The site on ribonuclease VapC from Microbacterium poses a mixed chemical problem: nonpolar side chains and exposed backbone lie among many acidic residues and a few arginines. A binder has to cover this surface of helices and loops while compensating for the water it strips from polar groups. The structures and binding effects described here all come from computational prediction, and none is measured.

Target sequence: MIYVDSCLVIYAVERDDHVGERARSALAEAEEPIATSPLAVLESLVGPMRDADAEAQLRMWTAFDAFELLPVEPDAYLDAALLRARYRGLRTADALHLGIARQAGCTAFWTNDARLHAASGGLAVDVIGRS

Starting minibinder, 94 residues: NKKERKKAILKILDLYKYVKKNAKSLSAEELLEVLEQLKKILKKYRNDEQIRKFVGVAAKNALRVAYENGDKDYNKVKKEYEEIMSLIEKYAAQ

Predicted starting complex, target first:
């Protein structure tokens, strides 16, 4: 199972350029189930809701309906805290995505940020590459 | 199956973004090709409410582009769009 962060979903849904095309291609061609979480749903809907953009909200929900939505267990929060304690520059949202992916036993963590490689225990893959 | 459904949703997104990115350069013939691909997905996933809604959004976007471009064959694009919307209504009632 491949965990995807909110940026990858946002790019696939909202970007018209080569970054969006790469995100959609990577998600479409994946041989393993694609998973994410309610945290990615939260992060992806803020902009569309702020803009009162009902069609953008529908596009986001339709994309999320294509993926597995992993439950957020209390132990994922503890894992995120440990990751932040170890990696001083790691943001809370990134740590929580990693904690959720770890608790679910995901085999890869797809992101646009290769800097997460160490915090992910080597699971993080930058599937977009150079923008 | 979930894998094929995922690919179908991502294909609709790809067609939607393709039309949006290339709006000023797409001919009515190219827009009709987009609508035909959307119609094939719709027929395969006729029982899927989210796919029906999303096909409708993508088809409406293609029609808008044909209108904005002032294409001589706009009425052909409109007829195909109307067929897609009619199918959406029919499948939603089932």
């Amino acid at each position: 199972m491949i965990y995807v962060d909110s940026c990858l979903v946002i790019y696939a849904v909202e970007r018209d350029d080569h970054v969006g095309e790469r995100a959609r291609s990577a998600l479409a061609e994946a041989e393993e189930p694609i998973a994410t979480s309610p945290l990615a749903v939260l992060e992806s809907l803020v902009g569309p809701m702020r803009d009162a953009d009902a069609e953008a909200q529908l596009r986001m929900w339709t994309a999320f309906d294509a993926f597995e939505l992993l439950p957020v267990e209390p132990d994922a929060y503890l894992d995120a805290a440990l990751l932040r304690a170890r990696y001083r520059g790691l943001r809370t949202a990134d740590a929580l995505h990693l904690g959720i992916a770890r608790q679910a036993g995901c085999t890869a963590f797809w992101t646009n940020d290769a800097r997460l490689h160490a915090a992910s225990g080597g699971l993080a893959v930058d599937v977009i590459g150079r923008s | 199956n979930k894998k094929e459904r995922k690919k179908a949703i991502l294909k609709i997104l790809d067609l939607y973004k393709y039309v949006k990115k290339n709006a000023k350069s797409l001919s009515a013939e190219e827009l009709l090709e987009v609508l035909e691909q959307l119609k094939k997905i719709l027929k395969k996933y006729r029982n899927d409410e989210q796919i029906r809604k999303f096909v409708g959004v993508a088809a409406k976007n293609a029609l808008r582009v044909a209108y904005e471009n002032g294409d001589k064959d706009y009425n052909k694009v409109k007829k195909e769009y109307e067929e897609i919307m009619s199918l959406i209504e029919k499948y939603a009632a089932q």

The binder meets the site mainly through helix 1, with help from helix 3. Each variant is compared with its parent, the best design up to that point. Edits always refer to the binder, and target residues are identified as such.

L13H replaces a helix 1 leucine that rests against target V13 and R24. The variant ranks worse, and its placement on the target is too uncertain to assign contacts. A polar imidazole is probably a poor substitute for an aliphatic side chain here.

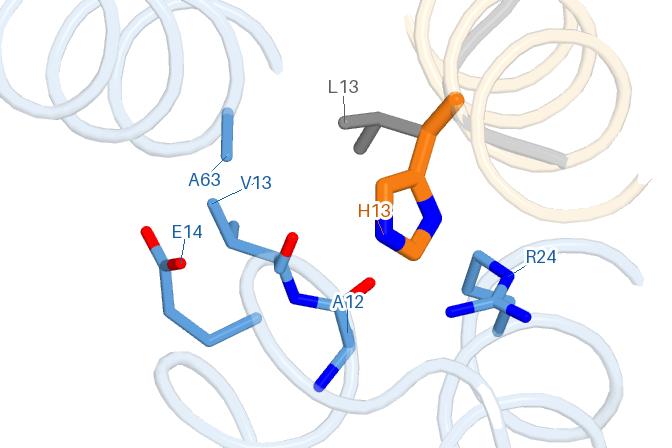
L13H is overlaid on the parent's pose near target V13 and R24, with the old side chain gray, the new one orange and target residues blue, as in all close-ups. Here and below, any dashes link polar atoms that lie close in one sampled model; the text follows the consensus of the predictions, so the two can differ.

R5H alters an arginine near the start of helix 1 that forms a salt bridge with target D65 and hydrogen-bonds to its backbone. Predicted affinity is lower, and no reliable binding geometry emerges. Histidine, shorter and mostly neutral, likely cannot supply the same reach and charge.

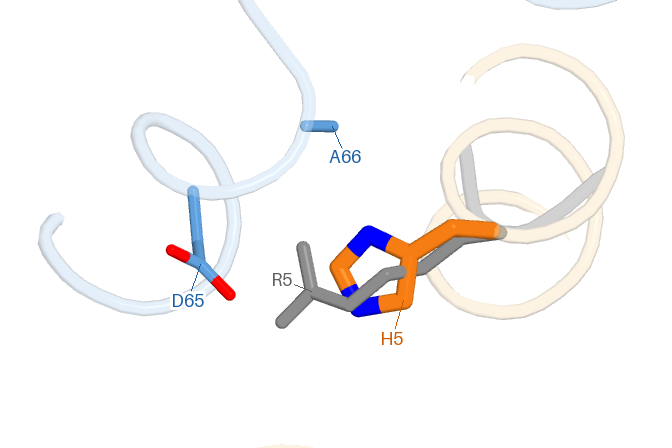
R5H is shown beside target D65 and A66.

L10F enlarges a helix 1 residue lying against target L27 and A28. The edit is predicted to strengthen binding greatly, and this variant becomes the parent. F10 keeps those neighbors and also reaches target R24, I34, A66 and F67, suggesting that the ring fills a largely nonpolar hollow that leucine only partly occupies. Elsewhere, binder K7 gains a salt bridge to target E29, while binder K20 loses its packing against target D16.

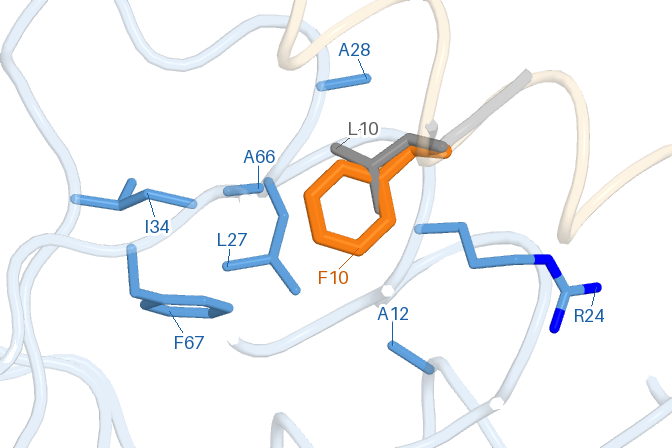
L10F appears among target R24, L27, A28, I34, A66 and F67.

K6R and F10M come together in helix 1. K6 hydrogen-bonds to the backbone of target L27 and A30 and touches target A28, I34 and A66, beside the hollow holding binder F10. The predicted effect is strongly negative. R6 preserves the backbone bonds, but M10 lacks the ring's contacts with target I34 and A66. Poorer filling by the slim, flexible methionine is a plausible cause, although neither edit is isolated.

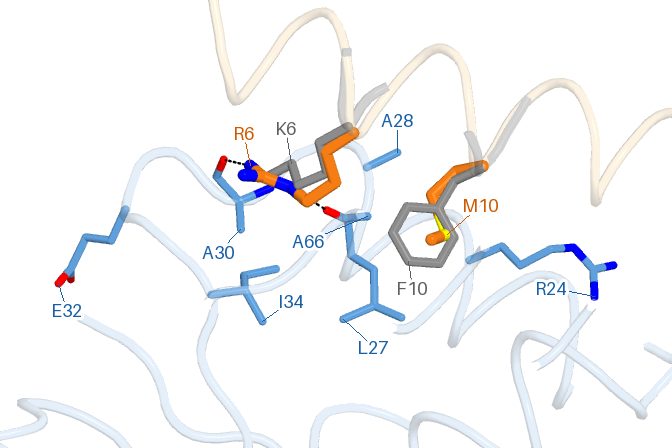
K6R and F10M are drawn with target L27, A28, A30, I34 and A66.

K6R is next paired with K17A. Binder K6 holds the target backbone as before, while K17, farther along helix 1, hydrogen-bonds to the backbone of target E14, touches target D16 and R24, and sits near the like charge of target R59. This variant ranks better, and both edits are carried forward. R6 retains the backbone bonds, A17 touches only target D16, and binder Y16 gains a hydrogen bond to target E55. Removing a positive charge near the target's arginines may help, but the gain belongs to the pair.

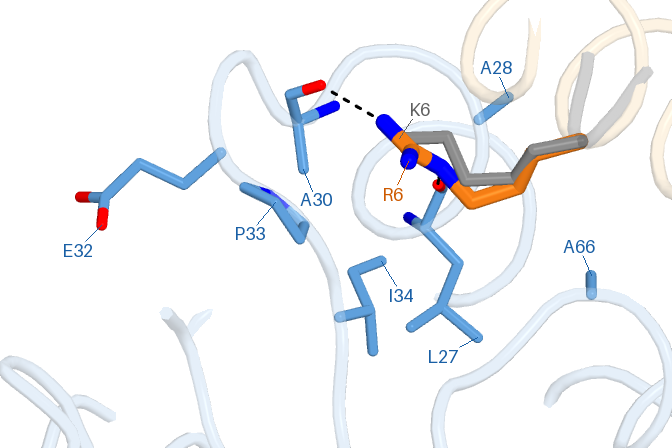
K6R is seen with target L27, A30, E32, I34 and A66.

R6Y and I9F put aromatic rings in place of the backbone-binding arginine and a helix 1 isoleucine that contacts target T62 and A66. Predicted affinity is far lower, with no dependable pose. Lost hydrogen bonds at position 6, crowding at position 9, or both could be responsible.

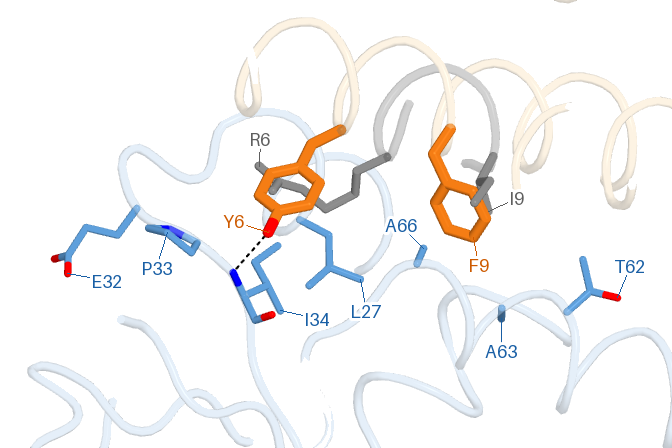
R6Y and I9F are shown near target L27, I34, T62 and A66.

K53R and R64E change helix 3, where K53 only grazes target L58 and R64 has no persistent partner. Predicted binding is essentially unchanged, so the parent stays. R53 settles more fully against target L58, and E64 also finds no steady contact. Both positions appear peripheral.

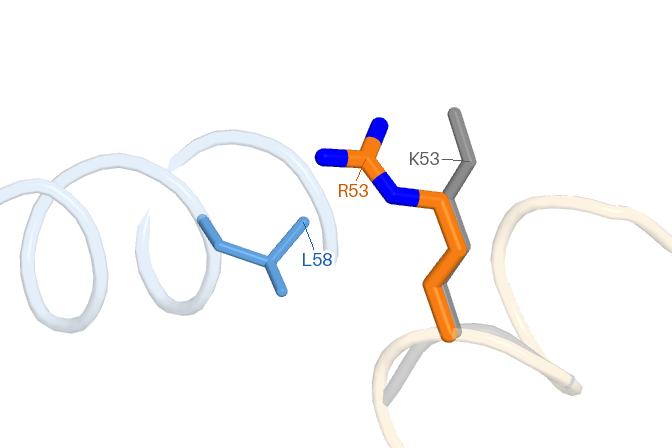
K53R is pictured next to target L58.

K3E reverses the charge of a helix 1 lysine paired with target E31. The variant ranks about the same and is not kept. E3 merely brushes target E31 and E32. The lost salt bridge may be worth little because water competes for charges at the end of the helix.

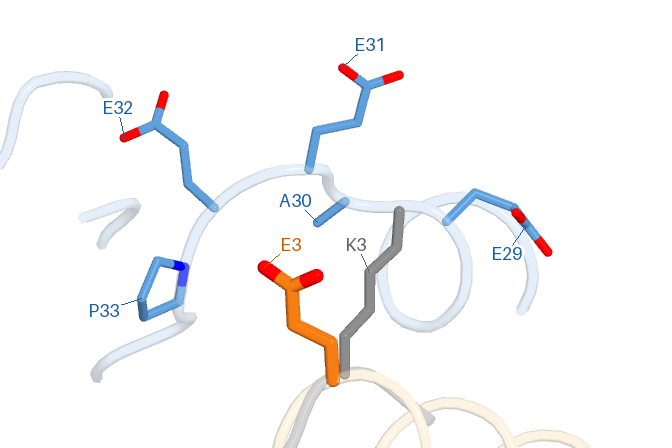
K3E lies beside the target stretch from E29 to P33.

R6E and K21H alter both ends of the helix 1 contact face. R6 bonds to the backbone of target L27 and A30, while K21 touches target D16 and pairs with target E21. Together the edits are expected to reduce affinity sharply, and the binder cannot be placed with confidence. Glutamate is the likelier culprit, since it cannot donate hydrogen bonds to carbonyls and brings negative charge toward an acidic loop.

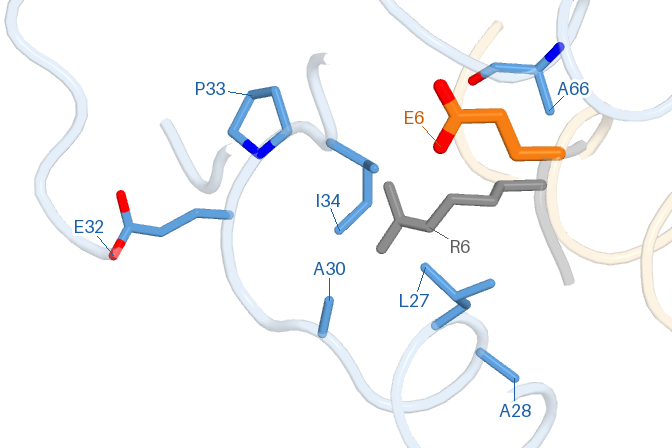
R6E is drawn with target L27, A30, E32 and I34.

R6F and K20H replace the same arginine and a helix 1 lysine in glancing contact with target E14 and D16. The variant ranks far worse, again without a trustworthy pose. Phenylalanine has no side-chain donor for the target backbone, which could explain the loss, though a contribution from K20H cannot be excluded.

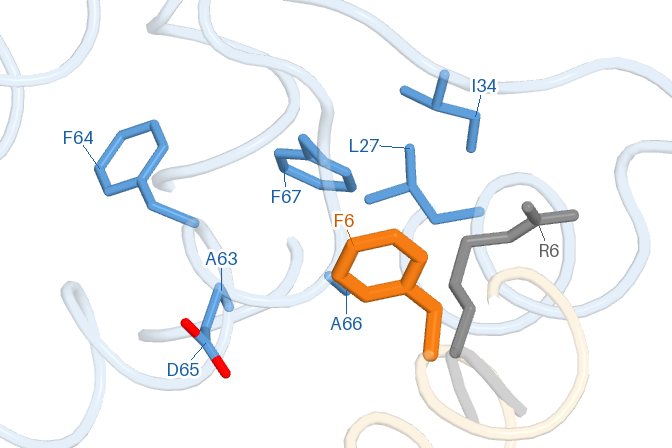
R6F is superimposed on the parent's pose near target L27, I34, A66 and F67.

K21F and F54G remove the lysine that contacts target D16 and E21, and a helix 3 ring lying on target R59 and T62. The predicted effect is positive, and this variant becomes the parent. F21 rests against target D16 and D17 without the salt bridge, while G54 scarcely reaches target L58 and T62. Binder R6 adds a backbone hydrogen bond to target E32 and binder I9 reaches target D65. Binder F10 trades target A63 for I34, and binder Y16 loses its bond to target E55. Removing bulk may let helix 1 seat differently, but the edits' contributions cannot be separated.

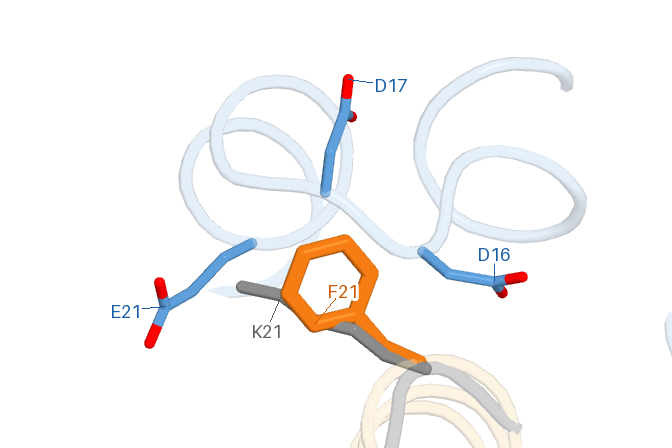
K21F is shown with target D16, D17 and E21.

I9K and F10D introduce charges where I9 meets target T62, D65 and A66 and where F10 occupies the hollow. They are predicted to weaken binding severely, leaving the complex poorly defined. The cost of burying charge, especially aspartate among nonpolar side chains, is the likely reason.

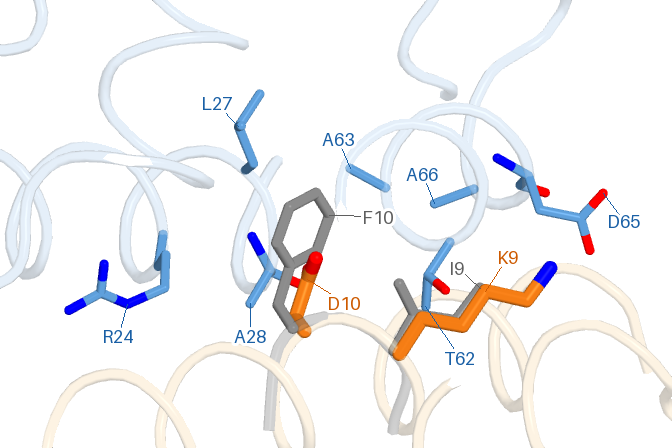
I9K and F10D are overlaid on the parent's pose near target L27, A28, T62 and A66.

K3W puts a large aromatic residue in place of the lysine paired with target E31. Predicted affinity holds about level, and the parent is retained. W3 lies against target E31 and E32. Taken with K3E, this suggests that position 3 has little preference for charge or size.

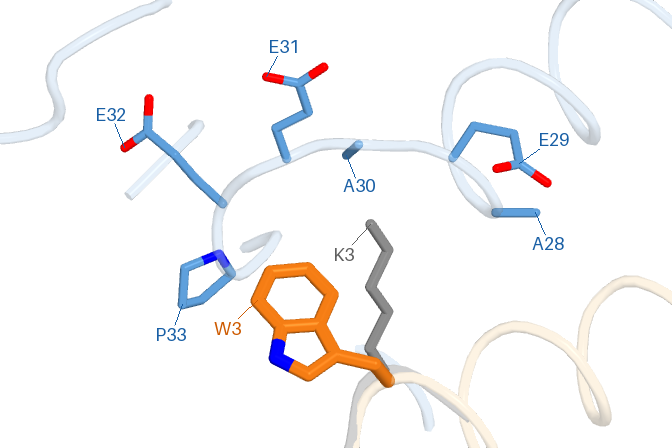
K3W appears alongside target E31, E32 and P33.

R64K shortens a helix 3 residue that, in this parent, forms a salt bridge with target E55. The predicted effect is neutral, and the edit is not adopted. K64 makes no lasting target contact, so that bridge seems dispensable.

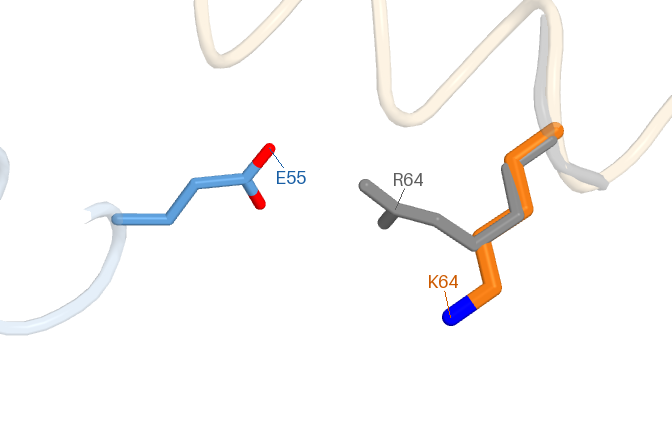
R64K is pictured with target E55.

A17L and R64A enlarge the alanine beside target D16 and truncate the arginine paired with target E55. The combination ranks worse. L17 touches target V13 and E14, and A64 has no stable partner. Binder R6, I9 and F10 lose their respective contacts with target E32, D65 and I34. Since R64K gives up the same bridge without apparent cost, the more likely cause is leucine's bulk shifting helix 1.

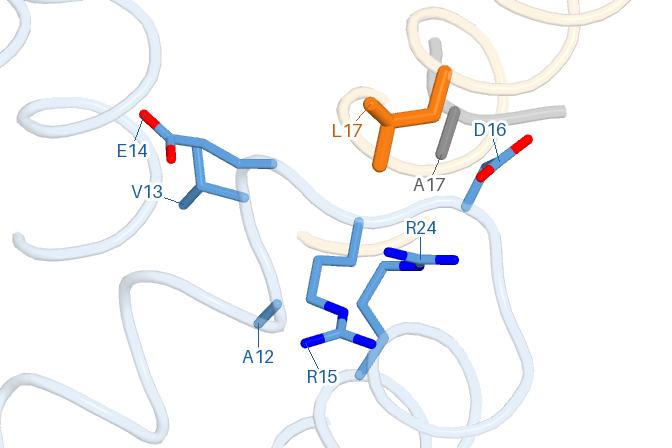
A17L is shown near target V13, E14, D16 and R24.

F10Y adds a hydroxyl to the ring in the hollow, while Q50I replaces a helix 3 glutamine that touches target W61, T62 and D65 and hydrogen-bonds to that threonine. The pair is expected to reduce affinity. Y10 bonds to the backbone of target A63 but loses target I34, and I50 gives up both the hydrogen bond and the contact with target W61. Binder R6 also loses its bond to target E32. The new polar contact apparently does not repay these losses, and either edit could be responsible.

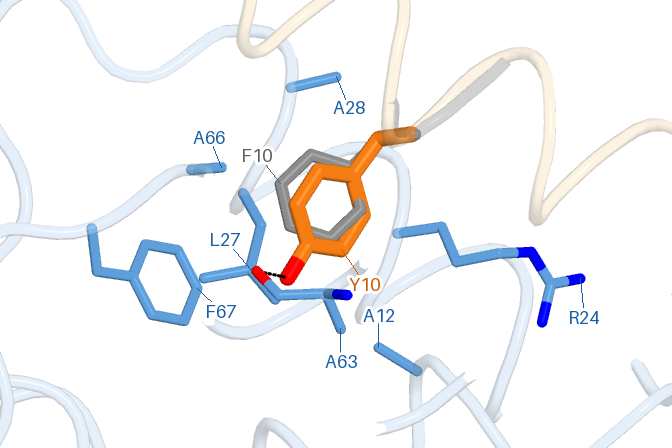
F10Y is drawn among target R24, L27, A63, A66 and F67.

L13R and Y16F change the middle of helix 1, where L13 now lies against target R59 and A63, and Y16 also leans on target R59. Predicted affinity is much lower. R13 forms a salt bridge with target D16 and a backbone hydrogen bond to target V13, but it approaches the positive charges of target R24 and R59. F16 has no consistent contact, and binder D14 comes close to the like charge of target E21. Repulsion and lost nonpolar packing probably outweigh the new bonds, with the share due to Y16F unresolved.

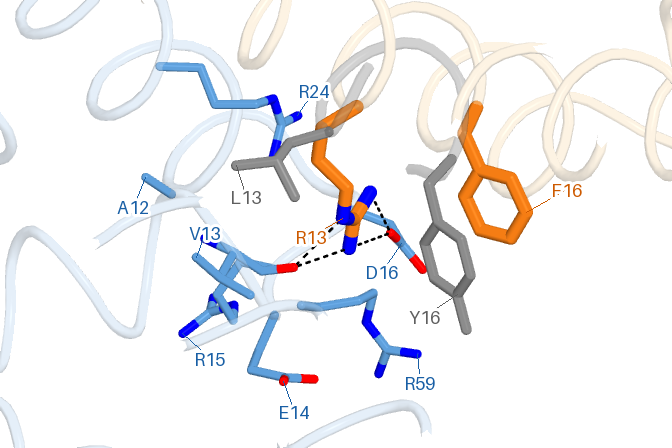
L13R and Y16F are shown with target V13, D16, R24 and R59.

The best design overall carries K6R, L10F, K17A, K21F and F54G. It ranks far better than the start, and its interface is predicted with confidence.

Final sequence: NKKERRKAIFKILDLYAYVKFNAKSLSAEELLEVLEQLKKILKKYRNDEQIRKGVGVAAKNALRVAYENGDKDYNKVKKEYEEIMSLIEKYAAQ

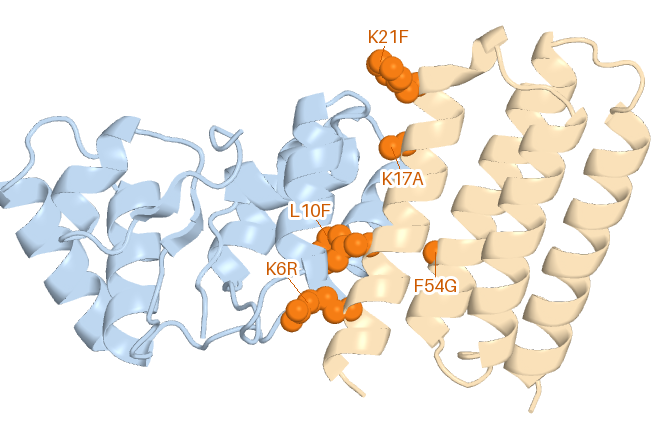
The final complex is shown with the target pale blue, the binder pale orange and the side chains that differ from the start as orange spheres.

The predictions favor a binder whose helix 1 presents a nonpolar center flanked by long hydrogen-bond donors. The clearest preference is for phenylalanine at position 10, in the hollow lined by target L27, A28, I34, A66 and F67. It outranks leucine directly, and variants carrying methionine, tyrosine or aspartate there fall behind, each alongside another edit. Aliphatic I9 and L13 complete the center, where polar or charged replacements are best avoided. Arginine is favored over histidine at position 5, facing target D65. Position 6 appears to need arginine or lysine to reach the backbone of target L27 and A30, since every paired variant placing an aromatic or acidic residue there ranks far worse.

Around this center, the predictions favor alanine at position 17 and phenylalanine at 21 together with glycine at 54, and they support keeping Y16 and Q50, all on the evidence of paired edits. Binder positions 3, 53 and 64 tolerate the changes tried. Despite the target's acidity, peripheral salt bridges appear to add little predicted affinity, and positive charge is best kept away from target R24 and R59.